# Mutating a minibinder against a benzoate dioxygenase subunit

The target was the small subunit of benzoate 1,2-dioxygenase from Nitrobacteraceae, possibly a single domain of it. The site took in loop residues between S53 and S69, the F70–H73 strand, a helix bearing E81, R82 and R85, and the D165–V171 loop.

Target sequence: MPDAAPLNHRSASLHDHAEVERLLFVEAHLLDDKAWDAWAELYRADAVFWVPSWLNEYDLVTDPDTQISFIYHTSRAQLQERIGRIQSRKSITALPLPRTLHVITNTVLSERDESFVEARSSWTTHVFDPRTRRQHLHFGVYEHTLVRSPEGYRIARKKIVIMNDCIPTVVDFYSI

Starting binder, 71 residues: GMSLEERIQEMYRKVDDFMDKLGDYDFDDPDMQREFFRELNKLFKGLSPEEKRELLREFKQYLREKYGIDQ

Predicted complex (target, then binder):
Amino acid sequence: MPDAAPLNHRSASLHDHAEVERLLFVEAHLLDDKAWDAWAELYRADAVFWVPSWLNEYDLVTDPDTQISFIYHTSRAQLQERIGRIQSRKSITALPLPRTLHVITNTVLSERDESFVEARSSWTTHVFDPRTRRQHLHFGVYEHTLVRSPEGYRIARKKIVIMNDCIPTVVDFYSI
Amino acid sequence: GMSLEERIQEMYRKVDDFMDKLGDYDFDDPDMQREFFRELNKLFKGLSPEEKRELLREFKQYLREKYGIDQ
Repeated sequence: MPDAAPLNHRSASLHDHAEVERLLFVEAHLLDDKAWDAWAELYRADAVFWVPSWLNEYDLVTDPDTQISFIYHTSRAQLQERIGRIQSRKSITALPLPRTLHVITNTVLSERDESFVEARSSWTTHVFDPRTRRQHLHFGVYEHTLVRSPEGYRIARKKIVIMNDCIPTVVDFYSI
Repeated sequence: GMSLEERIQEMYRKVDDFMDKLGDYDFDDPDMQREFFRELNKLFKGLSPEEKRELLREFKQYLREKYGIDQ
């Protein structure tokens, strides 16, 4: 699907690349700061959060309603419930949370209209467990559907493809 | 073949086995989670769309209720 913008359409673009990337970077910082309530507020109430699993060496899950994904939520409330459960478990155990560092690069936009923009980016999250002193990383591709509002962009949908779908200590929203 | 109820019970067994291995898991084993999801998705073969949605609902509920894991 070729949709490469002509050589220079900055003045004609419906969406500012830097403004979109700022949202992606803010999301990454909020996750790394463990500011999960603020992170969830970036999402629309009816947002989709989807982490498809791999069916085999070639194919991702394509239908989250009839195939099992790593994570699939269809509302911010479900994401907030997930946050609450993780916070309760961590508080009860008194175990330190892992340290994470999200690196987001290679952002390319595909405009749908004045209200919506698609952003495809590469991501890498470094994870360090301060308790065991072990580290790992995950990497892959994000697909964000962002919607414009007076306050800036909100996330209508985030799809996270994990390319190295191997077993870490825990694979959850804050480490991918 | 296997009935929906039999697939749900097989799913429970596979989930329990995976969680037991994860308790003994050496974090250097990169393939365990991938194989888990691959094996669970194989249970969907031959099911109608409605049966697939029910199996998926059972999977999510089982993880949540028994292990505190949201899918």

All structures and binding changes came from a computational model, and none was measured. Each mutant was made from the best design so far, the baseline, and compared with it.

## The helices facing target D65–Y72

R53N changed an arginine in binder helix 3 that only grazed target D65 and T66. The mutant scored below the baseline. No reliable pose emerged, and the arginine's faint contacts did not explain why.

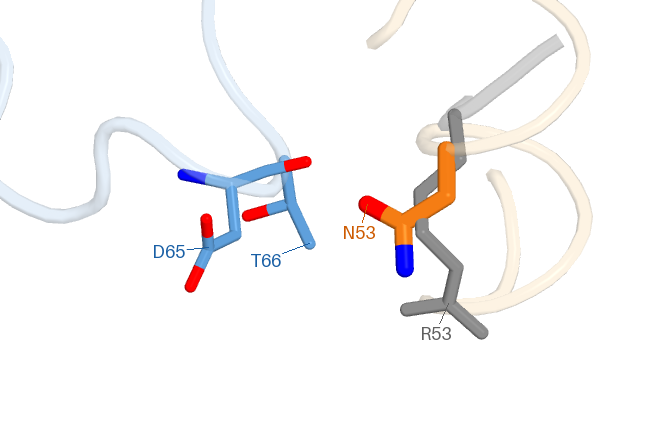
R53N beside target D65 and T66, with the old side chain gray, the new one orange and target residues blue. Dashes in these pictures mark polar contacts in a single prediction; the description keeps to bonds found in a majority of the models.

L40Y replaced a leucine in binder helix 2 that rested against target I68. The predicted effect was strongly negative. The complex could not be placed with confidence; perhaps the larger, polar-tipped ring did not fit where leucine had.

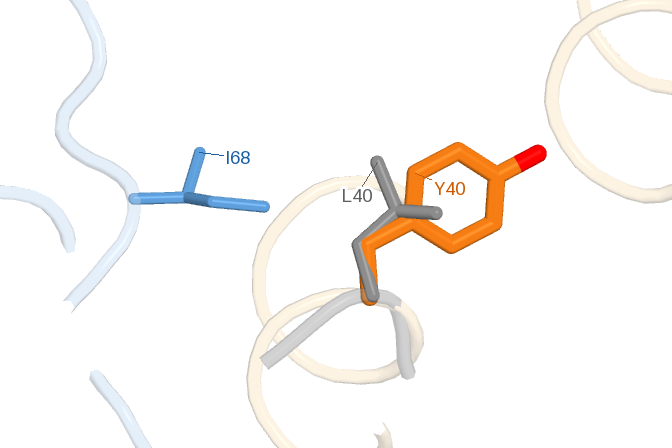
L40Y with target I68.

K60L, in binder helix 3, removed a lysine that brushed target Y72. It came out far behind in the prediction, with no dependable pose. So light a contact did not account for the size of the loss.

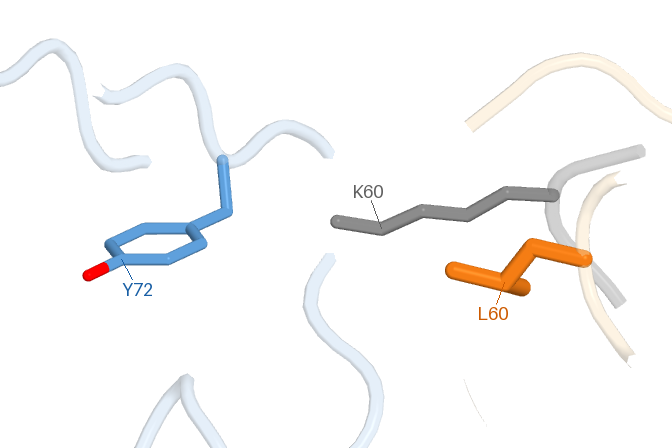
K60L with target Y72.

## Around target F70 and the neighboring helix

Q71N shortened the binder's C-terminal residue, which hydrogen-bonded to the backbone of target S69 and F70 and lay against F70. The mutation was predicted to weaken binding. The pose shifted, with N71 keeping the S69 bond but now packing on target I68 and S69. Binder Q33 and P49 gained contacts, while R34, R38 and F44 lost packing on target D165, L55 and T66, respectively. The cost may have come from this rearrangement more than from asparagine itself.

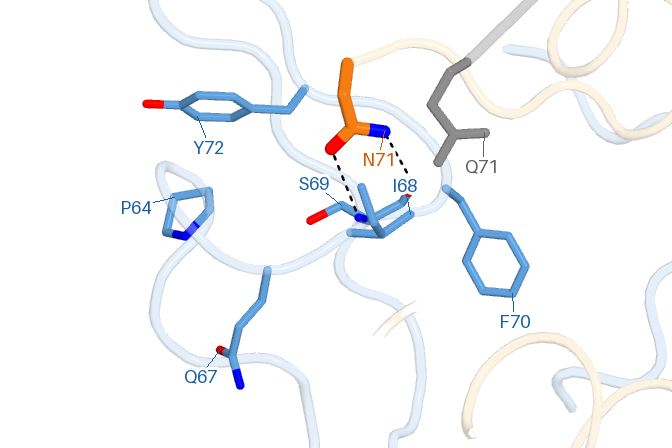
Q71N near target I68, S69 and F70, with the old binder laid onto the new pose.

F37I exchanged a ring in binder helix 2 that touched target S53, I68, S69 and F70. The mutant scored far above the baseline and replaced it. I37 packed only on target F70. Binder F27 gained target V170, while Q33 lost packing on target I167 and D70 on target R82. A smaller hydrophobic side chain may have let the surfaces settle together better, despite touching less itself.

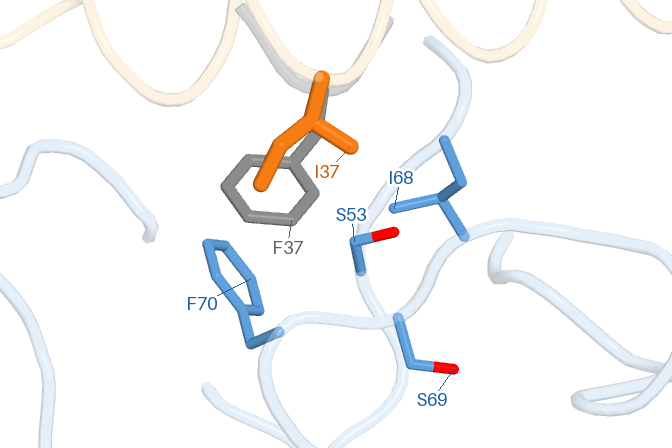
F37I among target S53, I68, S69 and F70.

D70V, made on the new baseline, removed a salt bridge from the binder's tail to target R85; the aspartate's backbone also hydrogen-bonded to target R82. Predicted binding was essentially unchanged, and the mutation was not kept. V70 retained the R82 bond and packed on target H73, E81 and R85, while binder G68 and Q71 added hydrogen bonds to target R85 and F70. These gains plausibly offset the lost charge pair.

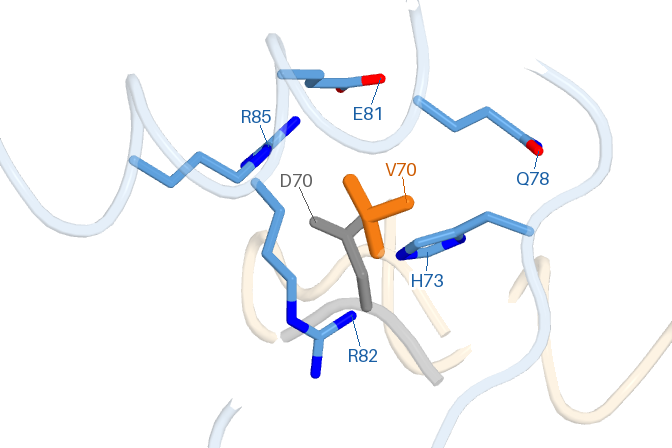
D70V with target H73, E81, R82 and R85.

## The P30 loop and the far end of helix 2

P30V altered a binder loop proline that packed on target C166 and shared a backbone hydrogen bond with I167. This mutant was expected to be a weaker binder. V30 only skimmed target P168 and T169. Binder D31 took over at C166 and I167 and R34 bonded to the target D165 backbone, but binder F27 lost target V170. Proline's rigidity had probably held the loop in a better register.

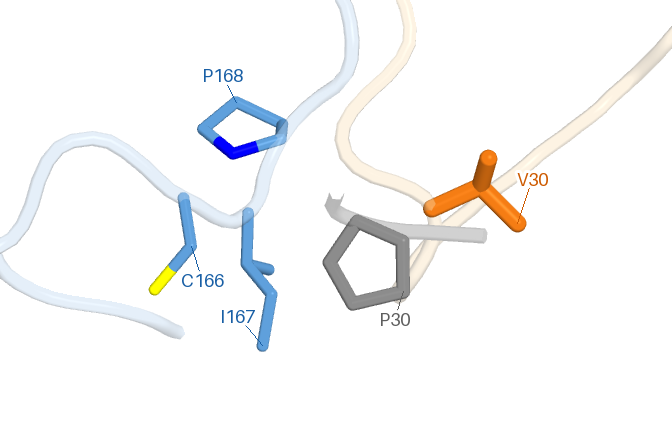
P30V beside target C166, I167 and P168.

F44E put a carboxylate in place of a binder helix 2 ring that lay on target T66 and I68. The model placed it far behind the baseline and found no trustworthy pose. Losing broad nonpolar cover over I68 was the likely cause, perhaps compounded by the new charge.

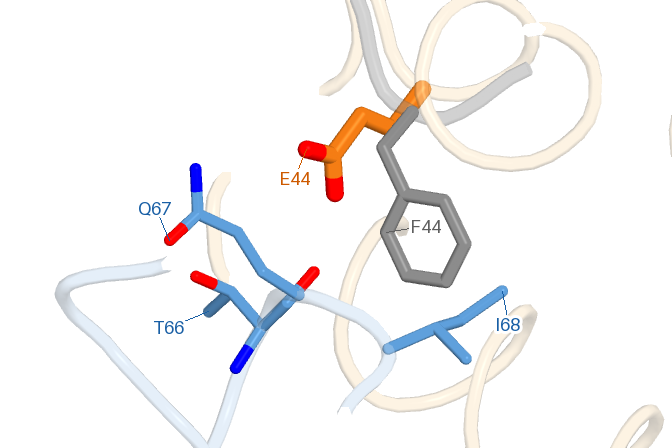
F44E with target T66, Q67 and I68.

P30Y substituted an aromatic side chain for the binder proline that met target C166 and I167. Its predicted effect was negative. Y30 made no lasting contact. Binder D31 again moved onto C166 and R34 bonded to target D165, while F27 lost target V170 and R64 lost a salt bridge to target E81. As with valine, the loop seemed to sit less well without proline.

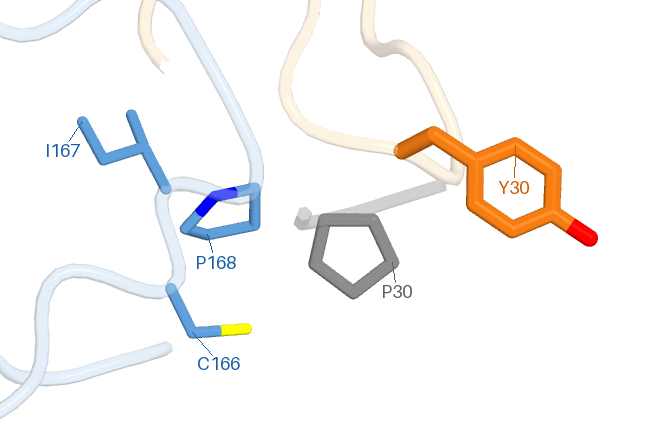
P30Y beside target C166, I167 and P168.

F44V placed a small hydrophobic residue where the binder's phenylalanine covered target T66 and I68. It was predicted to weaken binding greatly. V44 scarcely reached either residue, and binder F27 lost target V170, although R38 gained a bond to the target N56 backbone. Together with F44E, this suggested that the position needed reach as well as nonpolar character.

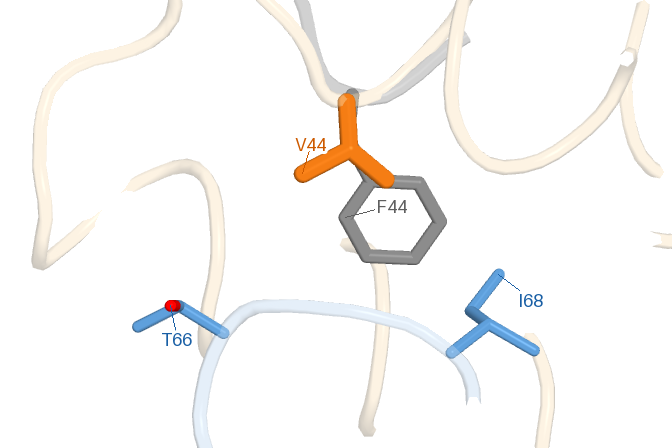
F44V with target T66 and I68.

## Along the face of helix 2

N41V removed a binder amide that packed on target L55 and I68 and hydrogen-bonded to the I68 backbone. The mutant scored far below the baseline. V41 kept only L55, and the pose moved: binder Q33 and L56 found new contacts, but F27, P30 and R34 lost contacts along the target's D165–V171 loop. Valine's side chain cannot form hydrogen bonds, so the I68 bond had probably helped locate the helix.

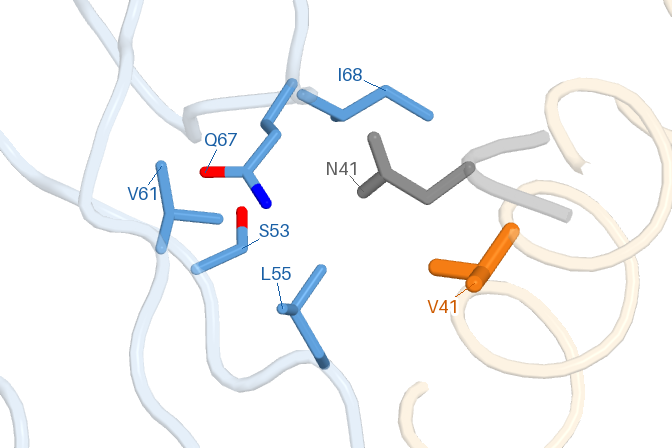
N41V near target L55, Q67 and I68.

I37N swapped the binder isoleucine resting on target F70 for a polar residue of similar size. A much weaker binder was expected from this change. N37 left F70 to pack on and hydrogen-bond with target S53. That bond apparently could not replace the hydrophobic contact with F70 that both phenylalanine and isoleucine had made.

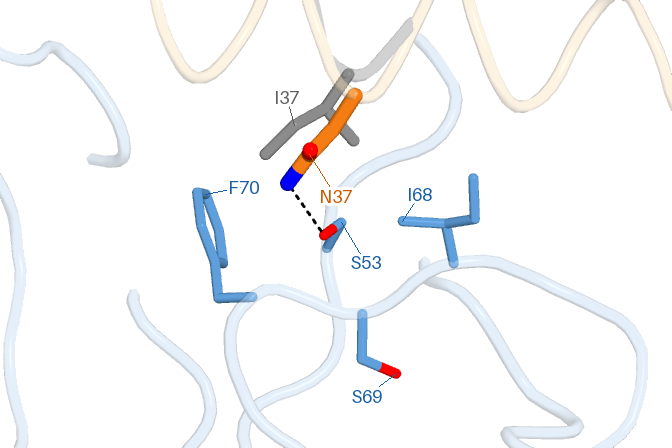
I37N among target S53, I68, S69 and F70.

R34L replaced a binder arginine that packed against target D165. The predicted effect was large and negative. L34 made only glancing contact with target W54 and D165; binder P30 lost its bond to target I167, and Q33 its packing on target F70. Arginine's length and positive charge may have suited the acidic D165, although no salt bridge was seen.

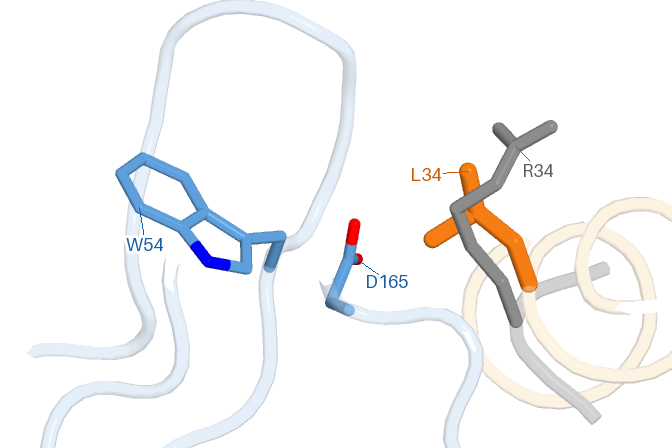
R34L with target W54 and D165.

## The binder's loops and the start of helix 2

F27S took the ring from a binder loop residue that packed on target P168, T169 and V170 and made a backbone hydrogen bond with P168. The mutant scored level with the baseline and was not carried forward. S27 had only marginal contact with P168 and T169. This packing apparently contributed little, so the loss of the V170 contact in earlier mutants was unlikely to explain their results.

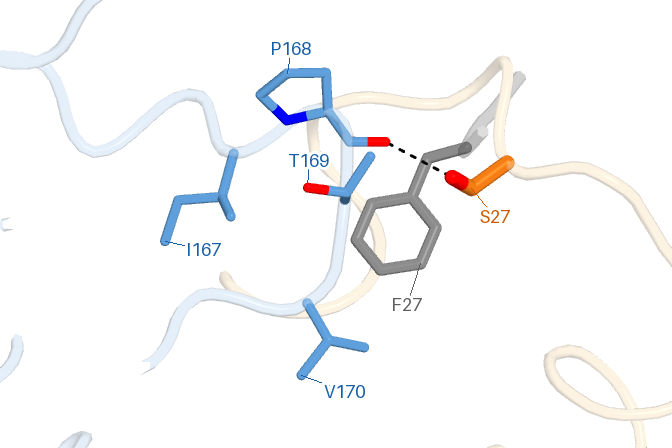
F27S beside target P168, T169 and V170.

Q71N was next made with I37 in place. Here the binder's glutamine hydrogen-bonded to the target S69 backbone, and its own backbone bonded to target Y72 and R82. The mutant came out ahead in the prediction and became the baseline. N71 gave up the R82 bond, kept those to S69 and Y72, and added one to the target F70 backbone. Binder K60 gained a bond to the Y72 backbone, and R64 packed on target R85. The shorter amide seemed to fit the strand better once residue 37 was smaller, whereas alongside F37 it had shifted the pose.

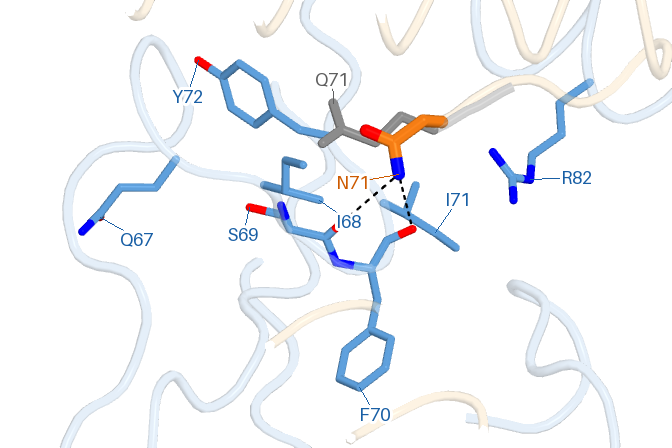
Q71N with target S69, F70, Y72 and R82.

R34Q, made on this baseline, exchanged the binder arginine lying against target D165 for a neutral polar residue. It was predicted to weaken binding. Q34 still packed on D165, and binder I37 and G68 gained contacts with target I68 and R85. However, binder R38 lost its salt bridge to target E57, K60 its Y72 bond and R64 its R85 packing. With leucine also scoring lower, the positive charge probably mattered near D165.

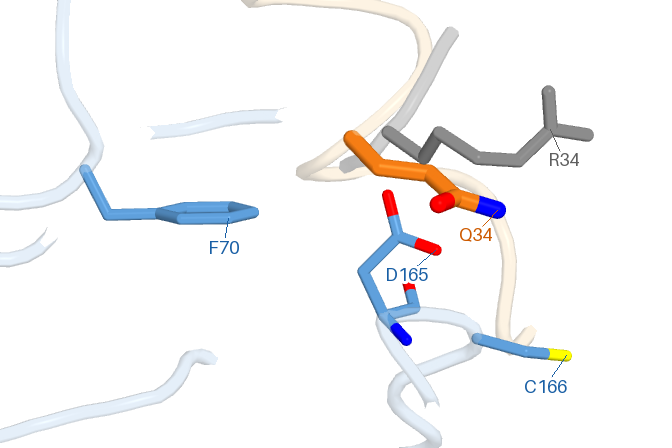
R34Q with target F70, D165 and C166.

## The whole interface

The best design carried F37I and Q71N. It scored far above the starting binder, and its interface was predicted with confidence.

Final binder: GMSLEERIQEMYRKVDDFMDKLGDYDFDDPDMQREFIRELNKLFKGLSPEEKRELLREFKQYLREKYGIDN

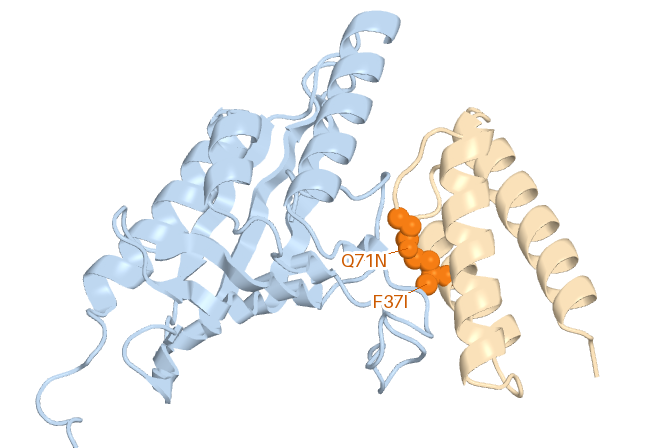
The final complex, with the target pale blue, the binder pale orange and the changed side chains as orange spheres.

The predictions favored nonpolar cover over target I68, supplied by binder L40, F44, L56 and F59. Tyrosine at 40 and a small or acidic residue at 44 were choices to avoid. Against target F70, binder position 37 did best with a compact hydrophobic side chain, ahead of both an aromatic ring and an amide.

The target's exposed backbone called for hydrogen-bonding partners: binder N41 at target I68, and N71 at target S69 and F70, the latter favored only alongside I37. At the target's D165–I167 stretch, the model preferred proline at binder position 30 and arginine at 34.

Binder positions 27 and 70 tolerated the substitutions tried, despite their visible contacts. The predictions argued against replacing binder R53 or K60, even though both had seemed peripheral in the starting design.